Shaping a Minibinder to a Thioesterase Domain

The target is a thioesterase domain-containing protein from the bacterial candidate phyla. Its binding site combines an exposed strand edge, a neighboring helix with a largely hydrophobic face, and loops bearing both charged and nonpolar side chains.

Target sequence: MYLIRCYTPARVRGPAGAAHGGIVAAYLDEILGAAVVRATGRISVTGELTVRDVRPAPTETPLLGRGRLVADHGRYVDVEGSLEEFDAARVVATARGRFFPFATAGVTPGSAAS

Starting binder, 82 residues: QRVPRDFGLYYLGLIPDGGPPRLRILIVDGDEPTARRIFRRAIDETERRLRALAGRLRTPAETSVARAALMREAVARYAAQQ

A model of the two together, with the target as the first chain:
């Protein structure tokens, strides 16, 4: 039997005041996907995502995320990133991903894609 | 061909306590010292404004929504000043 946990009080979200690892992974997936767009100009689908949980991610606390391209293999790209507490500079999690670009990201007026 | 850049993408995240998961990722393209300065100013302004709203926010969920919205607006403003 599955319990619905997406709206539960803080005491069932992992250690008190901490987010579940699945929520952290979702943030890192978005961070890495944004790094693909920044590096290649293309949107992508996640093929593989590996997250290393280093410590509990605090809720309601500013977090700093980083993402960068590691390698471009043509059909897919490898990216890495991290999430840390903003003030304490303590790493919460790190990630590596393999993303498959499939379309050009949206174009705004004045954006260069030449 | 990608334009050469020494800068990473930097995100300011806030994971809400309670309620459905919401992704509140704010992106600043630039060097890390610049991103940290923008984020620091935005965080400090947001907390000042939340203190000014104390007593008018009825629930932790309302505070969480307000914090995210104020932080997003402040990042946009300070990033535009660079």

All structures and outcomes described here come from a computational model and remain untested by experiment.

The binder lays a strand along the target's edge, pairing its Y11 and G13 backbones with target G65 and L63. The following loop covers target Y27 and E60, and the first helix rests on target F86. Each candidate carries replacements in the binder and is compared with the template, the best design so far. The template changes only when a candidate improves on it.

Our model suggests that G8->W greatly hinders recognition of the target. The glycine, in the loop before the strand, has no steady contact, whereas tryptophan lies against target R66. However, the binder shifts, and its L14 loses hold of target Y27, E60 and T61. In these surroundings, the large ring seems to fit only at the expense of other contacts.

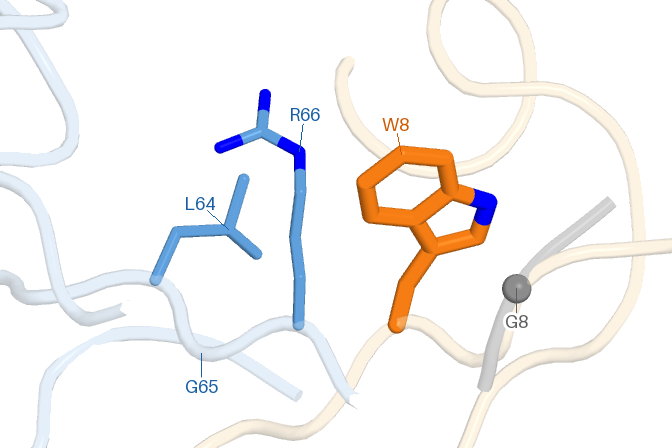
G8->W beside target L64, G65 and R66, with the old side chain gray, the new one orange and target residues blue. Each close-up shows one of several predicted models, with close polar atoms joined by dashes; the description keeps to bonds found in a majority of the models.

After L23->P, predicted binding deteriorates sharply. Proline touches the same target residues as leucine, A26, Y27 and E30, but the binder moves and its Y11 no longer pairs with target G65. Proline restricts the backbone, and in this template that constraint may pull the strand out of place.

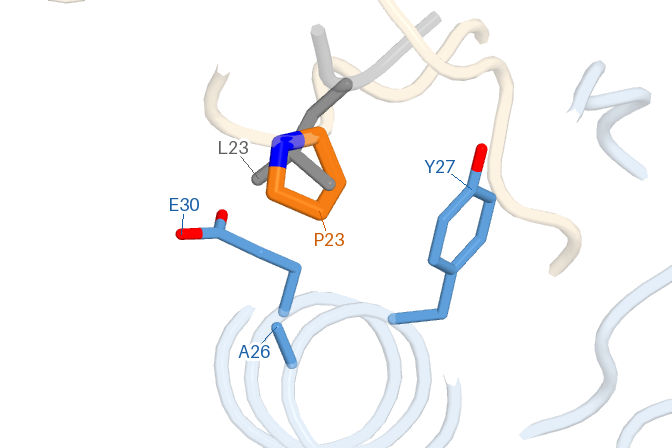
L23->P with target A26, Y27 and E30.

Once R2->M/R67->H is made, the modelled interaction is severely undermined. Position 2 has no steady contact either way. Binder R67, on the second helix, gives up its salt bridge to target E60, and the histidine meets target R5 in a different pose. The lost charge pair is a plausible cause, though neither replacement is tested alone.

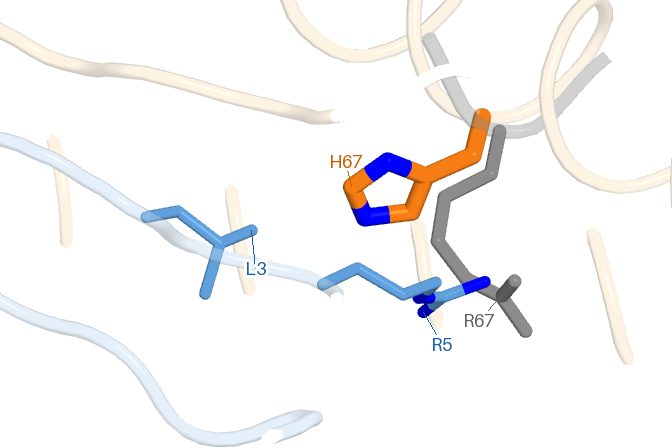
R67->H with target L3 and R5.

In the event of Y11->D/R36->Q/F39->M, affinity will probably fall steeply, and the model cannot place the binder with confidence. In the template, Y11 sits against target I31 and A34, R36 pairs with target E84, and F39 covers target L64 and F86. Aspartate is ill suited to the nonpolar site at position 11, but all three changes may contribute.

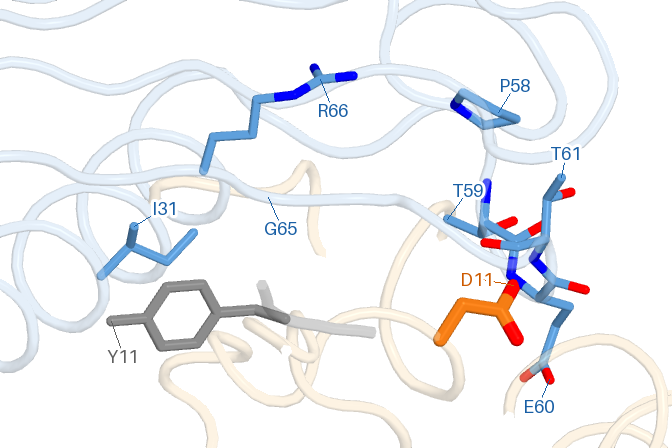
Y11->D laid onto the template's pose, near target I31, G65 and R66.

The predicted grip of the L12->E variant loosens greatly. The strand leucine rests on target P62, while the glutamate merely brushes target R5 in another pose. A charge probably suits the nonpolar surface around that proline poorly.

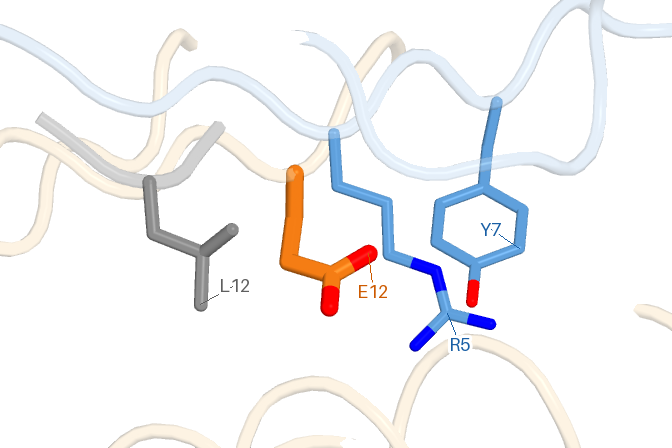
L12->E with target R5 and Y7.

With Y11->F/L14->V/I25->L in place, the binder appears to outbind the template in the model. F11 gives up tyrosine's hydrogen bond to the target I31 backbone, but keeps the strand pairing and nonpolar contacts and adds target R66. V14 retains the leucine's contacts and adds target P62, while L25 moves from target E30 to Y27 and I31. Binder F7 also settles on target R66, G67 and R68. A closer hydrophobic fit may explain the gain, which belongs to the set as a whole. This candidate becomes the template.

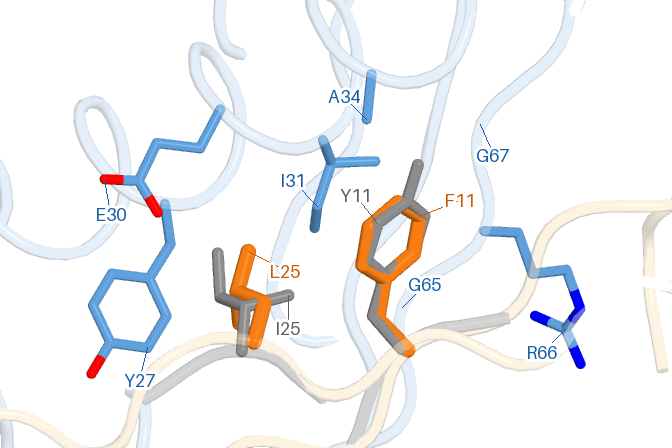
Y11->F and I25->L among target Y27, E30, I31, A34, G65 and R66.

Our model suggests that F7->G/G8->W enhances recognition. W8 takes over the phenylalanine's place on target R66, G67 and R68 and also reaches E80, while the G7 backbone hydrogen-bonds to target R38. The same tryptophan fared badly with F7 beside it in the starting design. The patch may have room for one ring, with glycine letting the loop turn, although the intervening replacements could also matter. Both changes enter the template.

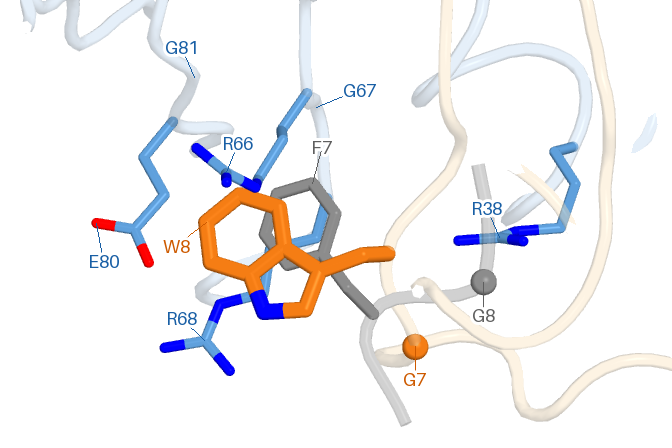
F7->G and G8->W with target R38, R66, G67, R68 and E80.

After G13->Q, predicted binding remains comparable. The strand keeps its pairing with target L63, and the new side chain reaches target Y27. Binder V14, however, loses its hydrogen bond to that tyrosine, and binder I15 leaves target I23. Gains and losses seem to cancel, and glycine stays.

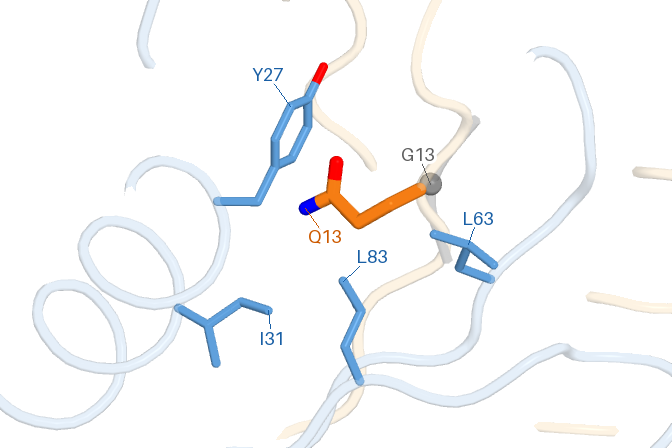
G13->Q with target Y27, I31 and L63.

Once R5->E/L12->F is made, the modelled interaction is undermined. Binder R5 hydrogen-bonds to the target A39 backbone and forms a salt bridge with target D72, whereas glutamate can do neither and only grazes target R38. F12 lies more fully on target P62 than leucine does, so the charge reversal is the likelier cause.

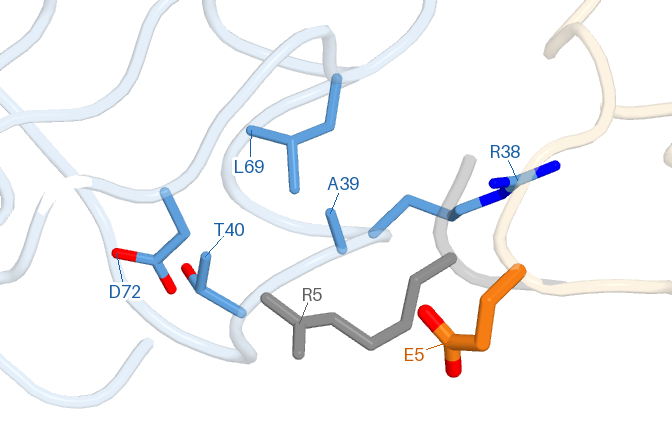
R5->E near target R38, A39 and D72.

In the event of D17->S/I43->P, affinity will probably decrease greatly. S17 keeps the loop's contacts with target T59 and E60 and adds a hydrogen bond. P43 loses the isoleucine's contact with target P62 and F86, and the binder shifts, breaking its salt bridges to target D87 and E60. Proline within the first helix may well distort it.

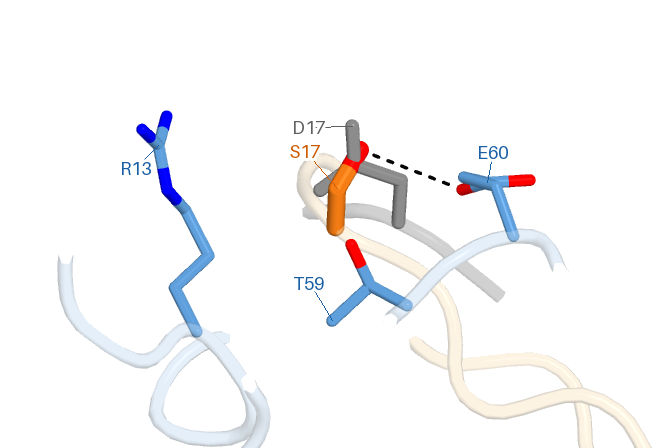
D17->S with target R13, T59 and E60.

The predicted grip of the R5->H/L12->D/R72->Q variant loosens considerably. H5 scarcely reaches target A39, D12 brings a charge beside target P62 and L63, and position 72 loses only a marginal contact. The binder shifts, and its hydrogen bonds from G7 and V14 disappear. The first two replacements are the more plausible causes.

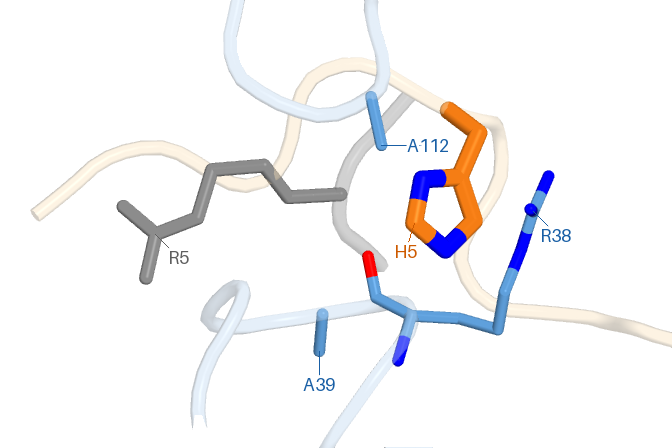
R5->H near target R38 and A39.

With G7->F/Y10->L/V14->L in place, the binder appears to underperform the template by a wide predicted margin. F7 occupies target I31, A34 and A35, L10 moves from target R66 to F86, and L14 leaves target E60 and T61 for I23 and Y27. Binder L9 now pairs with target G65, formerly the partner of F11, suggesting that the strand has slipped by two residues. W8 is pulled from its patch.

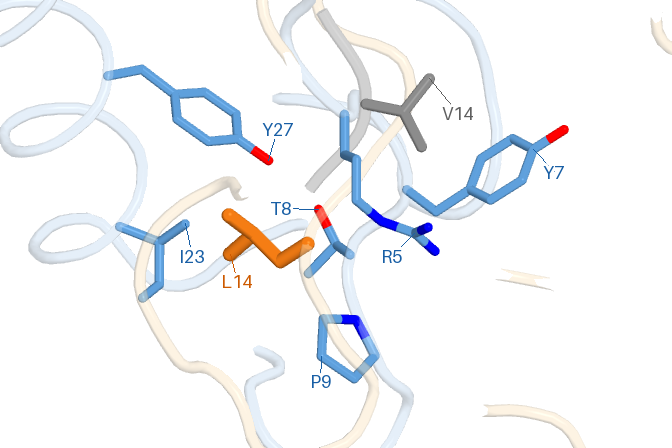
V14->L with target I23 and Y27.

Our model suggests that L23->Y/R40->E/R67->Y hinders recognition. Y23 only skims target Y27, where leucine covers both Y27 and E30. The other replacements remove salt bridges to target D87 and E60, and E40 puts a negative charge near the former. Any of these losses could contribute.

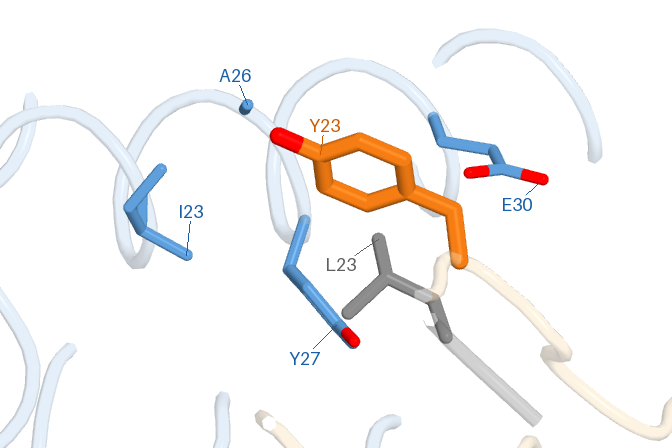
L23->Y with target I23, A26, Y27 and E30.

After L23->P on the present template, predicted binding improves. Proline adds target A26 to the leucine's contacts with Y27 and E30. Elsewhere, binder R5 gains a backbone hydrogen bond to target R38, D6 reaches target L69, and D29 regains contact with target R38. The replacement that displaced the starting design's strand now leaves it paired, perhaps because the intervening changes anchor it better. P23 joins the template.

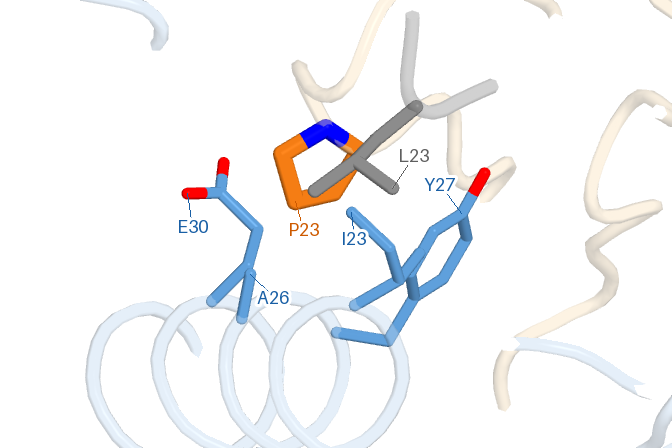
L23->P with target I23, A26, Y27 and E30.

Once L9->R/P16->L is made, the modelled interaction is badly undermined. R9 keeps its strand pairing with target G67, but loses the leucine's contact with target A34 and sets a positive charge beside target R38. Binder R5 and D6 lose contacts too. L16 simply leans on target E60, so repulsion at position 9 is the likelier explanation.

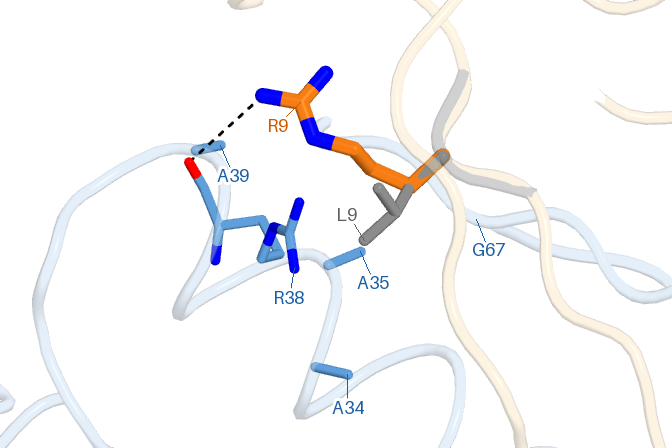
L9->R with target A34, A35, R38 and G67.

In the event of Y10->D/E32->D/R40->Q, affinity will probably drop substantially. D10 trades the ring's contact with target R66 for a salt bridge, while the shorter D32 loses its own bridge to that arginine. Q40 loses target D87 and most contact with F86, and the pose shifts. One new charge pair seemingly cannot repay these losses.

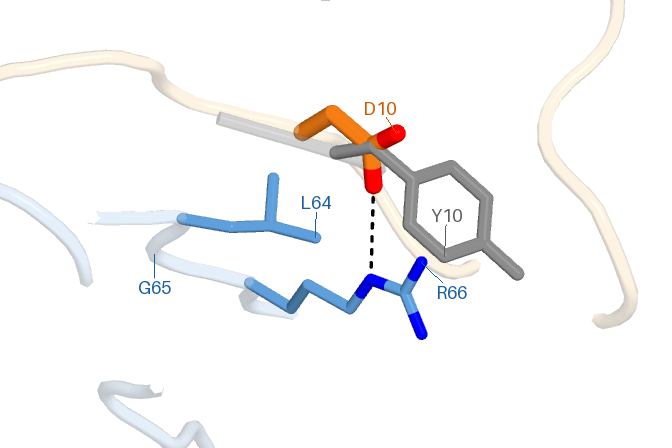
Y10->D with target L64, G65 and R66.

The predicted grip of the R5->P/L12->H/G13->Q variant loosens markedly. P5 cannot donate the arginine's hydrogen bonds to target R38 and A39. In a different pose, H12 leaves target P62 and Q13 no longer pairs with target L63. Since G13->Q alone was tolerated earlier, suspicion falls on the other two.

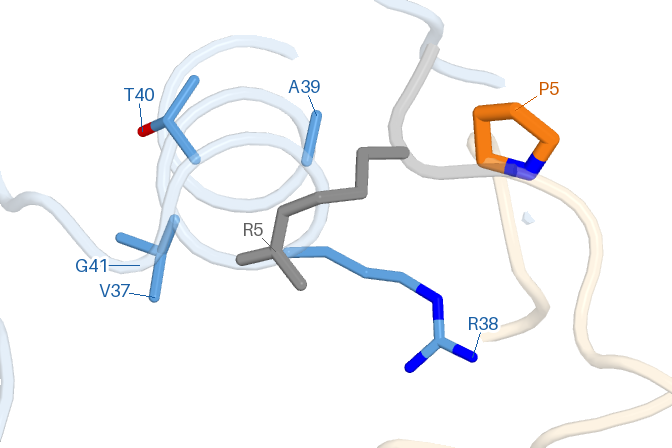
R5->P near target R38, A39 and T40.

With L12->Y/P16->I/E32->K in place, the binder appears to match the template's predicted affinity. Y12 rests on target P62 and I16 on target E60, both previously touched only lightly. K32 switches salt bridge partners from target R66 to E84, which binder R36 relinquishes. The charge pairs seem rearranged without net benefit, and the template stays.

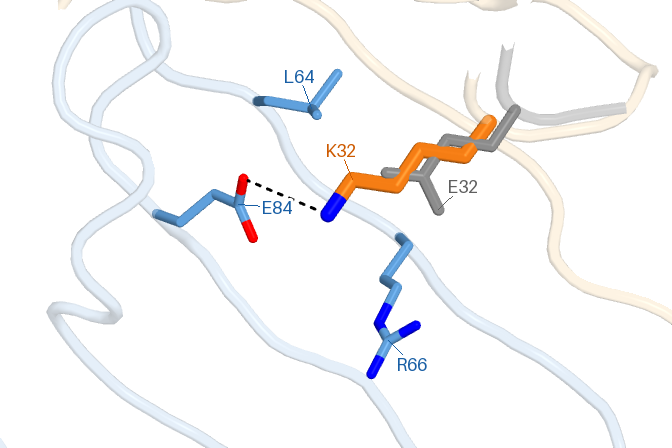
E32->K with target L64, R66 and E84.

Our model suggests that R5->M/I15->H/R22->M strongly hinders recognition. M5 loses the contacts with target R38 and A39, and M22 loses a faint one with target Y27. H15 hydrogen-bonds to that tyrosine, but abandons the isoleucine's contacts with target A19 and L63 and its backbone pairing with E60. Losing anchors on both sides of the strand probably explains why the binder shifts.

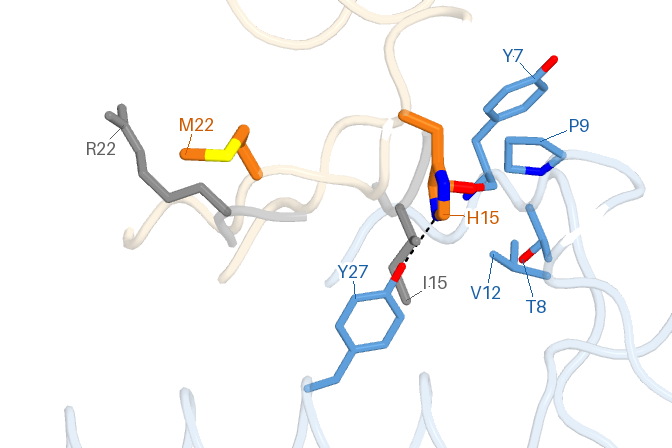
I15->H and R22->M with target Y7, P9, V12 and Y27.

The best design carries F7->G/G8->W/Y11->F/L14->V/L23->P/I25->L. It has a confidently modelled interface and is predicted to bind far better than the starting design.

Final binder: QRVPRDGWLYFLGVIPDGGPPRPRLLIVDGDEPTARRIFRRAIDETERRLRALAGRLRTPAETSVARAALMREAVARYAAQQ

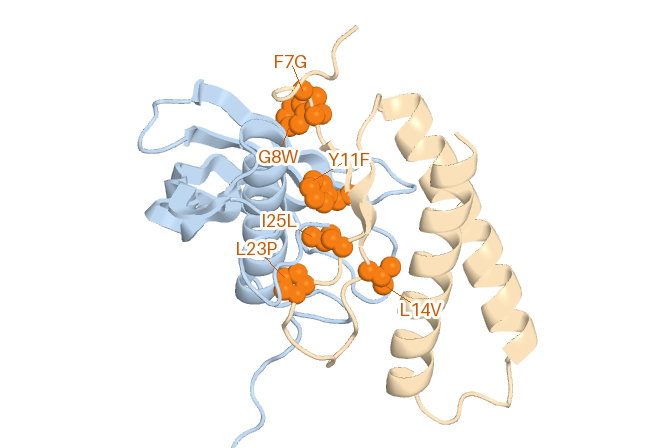
The final complex, with the target pale blue, the binder pale orange and side chains that differ from the start as orange spheres.

For this target, the predictions favor a strand held in register, with binder positions 9, 11 and 13 paired to target G67, G65 and L63. They favor nonpolar side chains at binder positions 9, 11, 15 and 25, facing the target's helix and nearby surface, and a leucine or aromatic ring at 12 beside target P62. Tryptophan at 8 suits the patch around target R66 and R68 when glycine precedes it, and proline at 23 suits target A26 and Y27, though both help only in the later templates.

Around this core, the favored designs keep binder F39 and I43 on target F86, R5 at the end of the target's helix, and R40 and R67 opposite target D87 and E60. Most of these preferences rest on grouped replacements and are tentative. The predictions disfavor acidic residues at binder positions 10 to 12, a positive charge at 9 beside target R38, proline within the first helix, and new contacts gained at the cost of the strand pairing.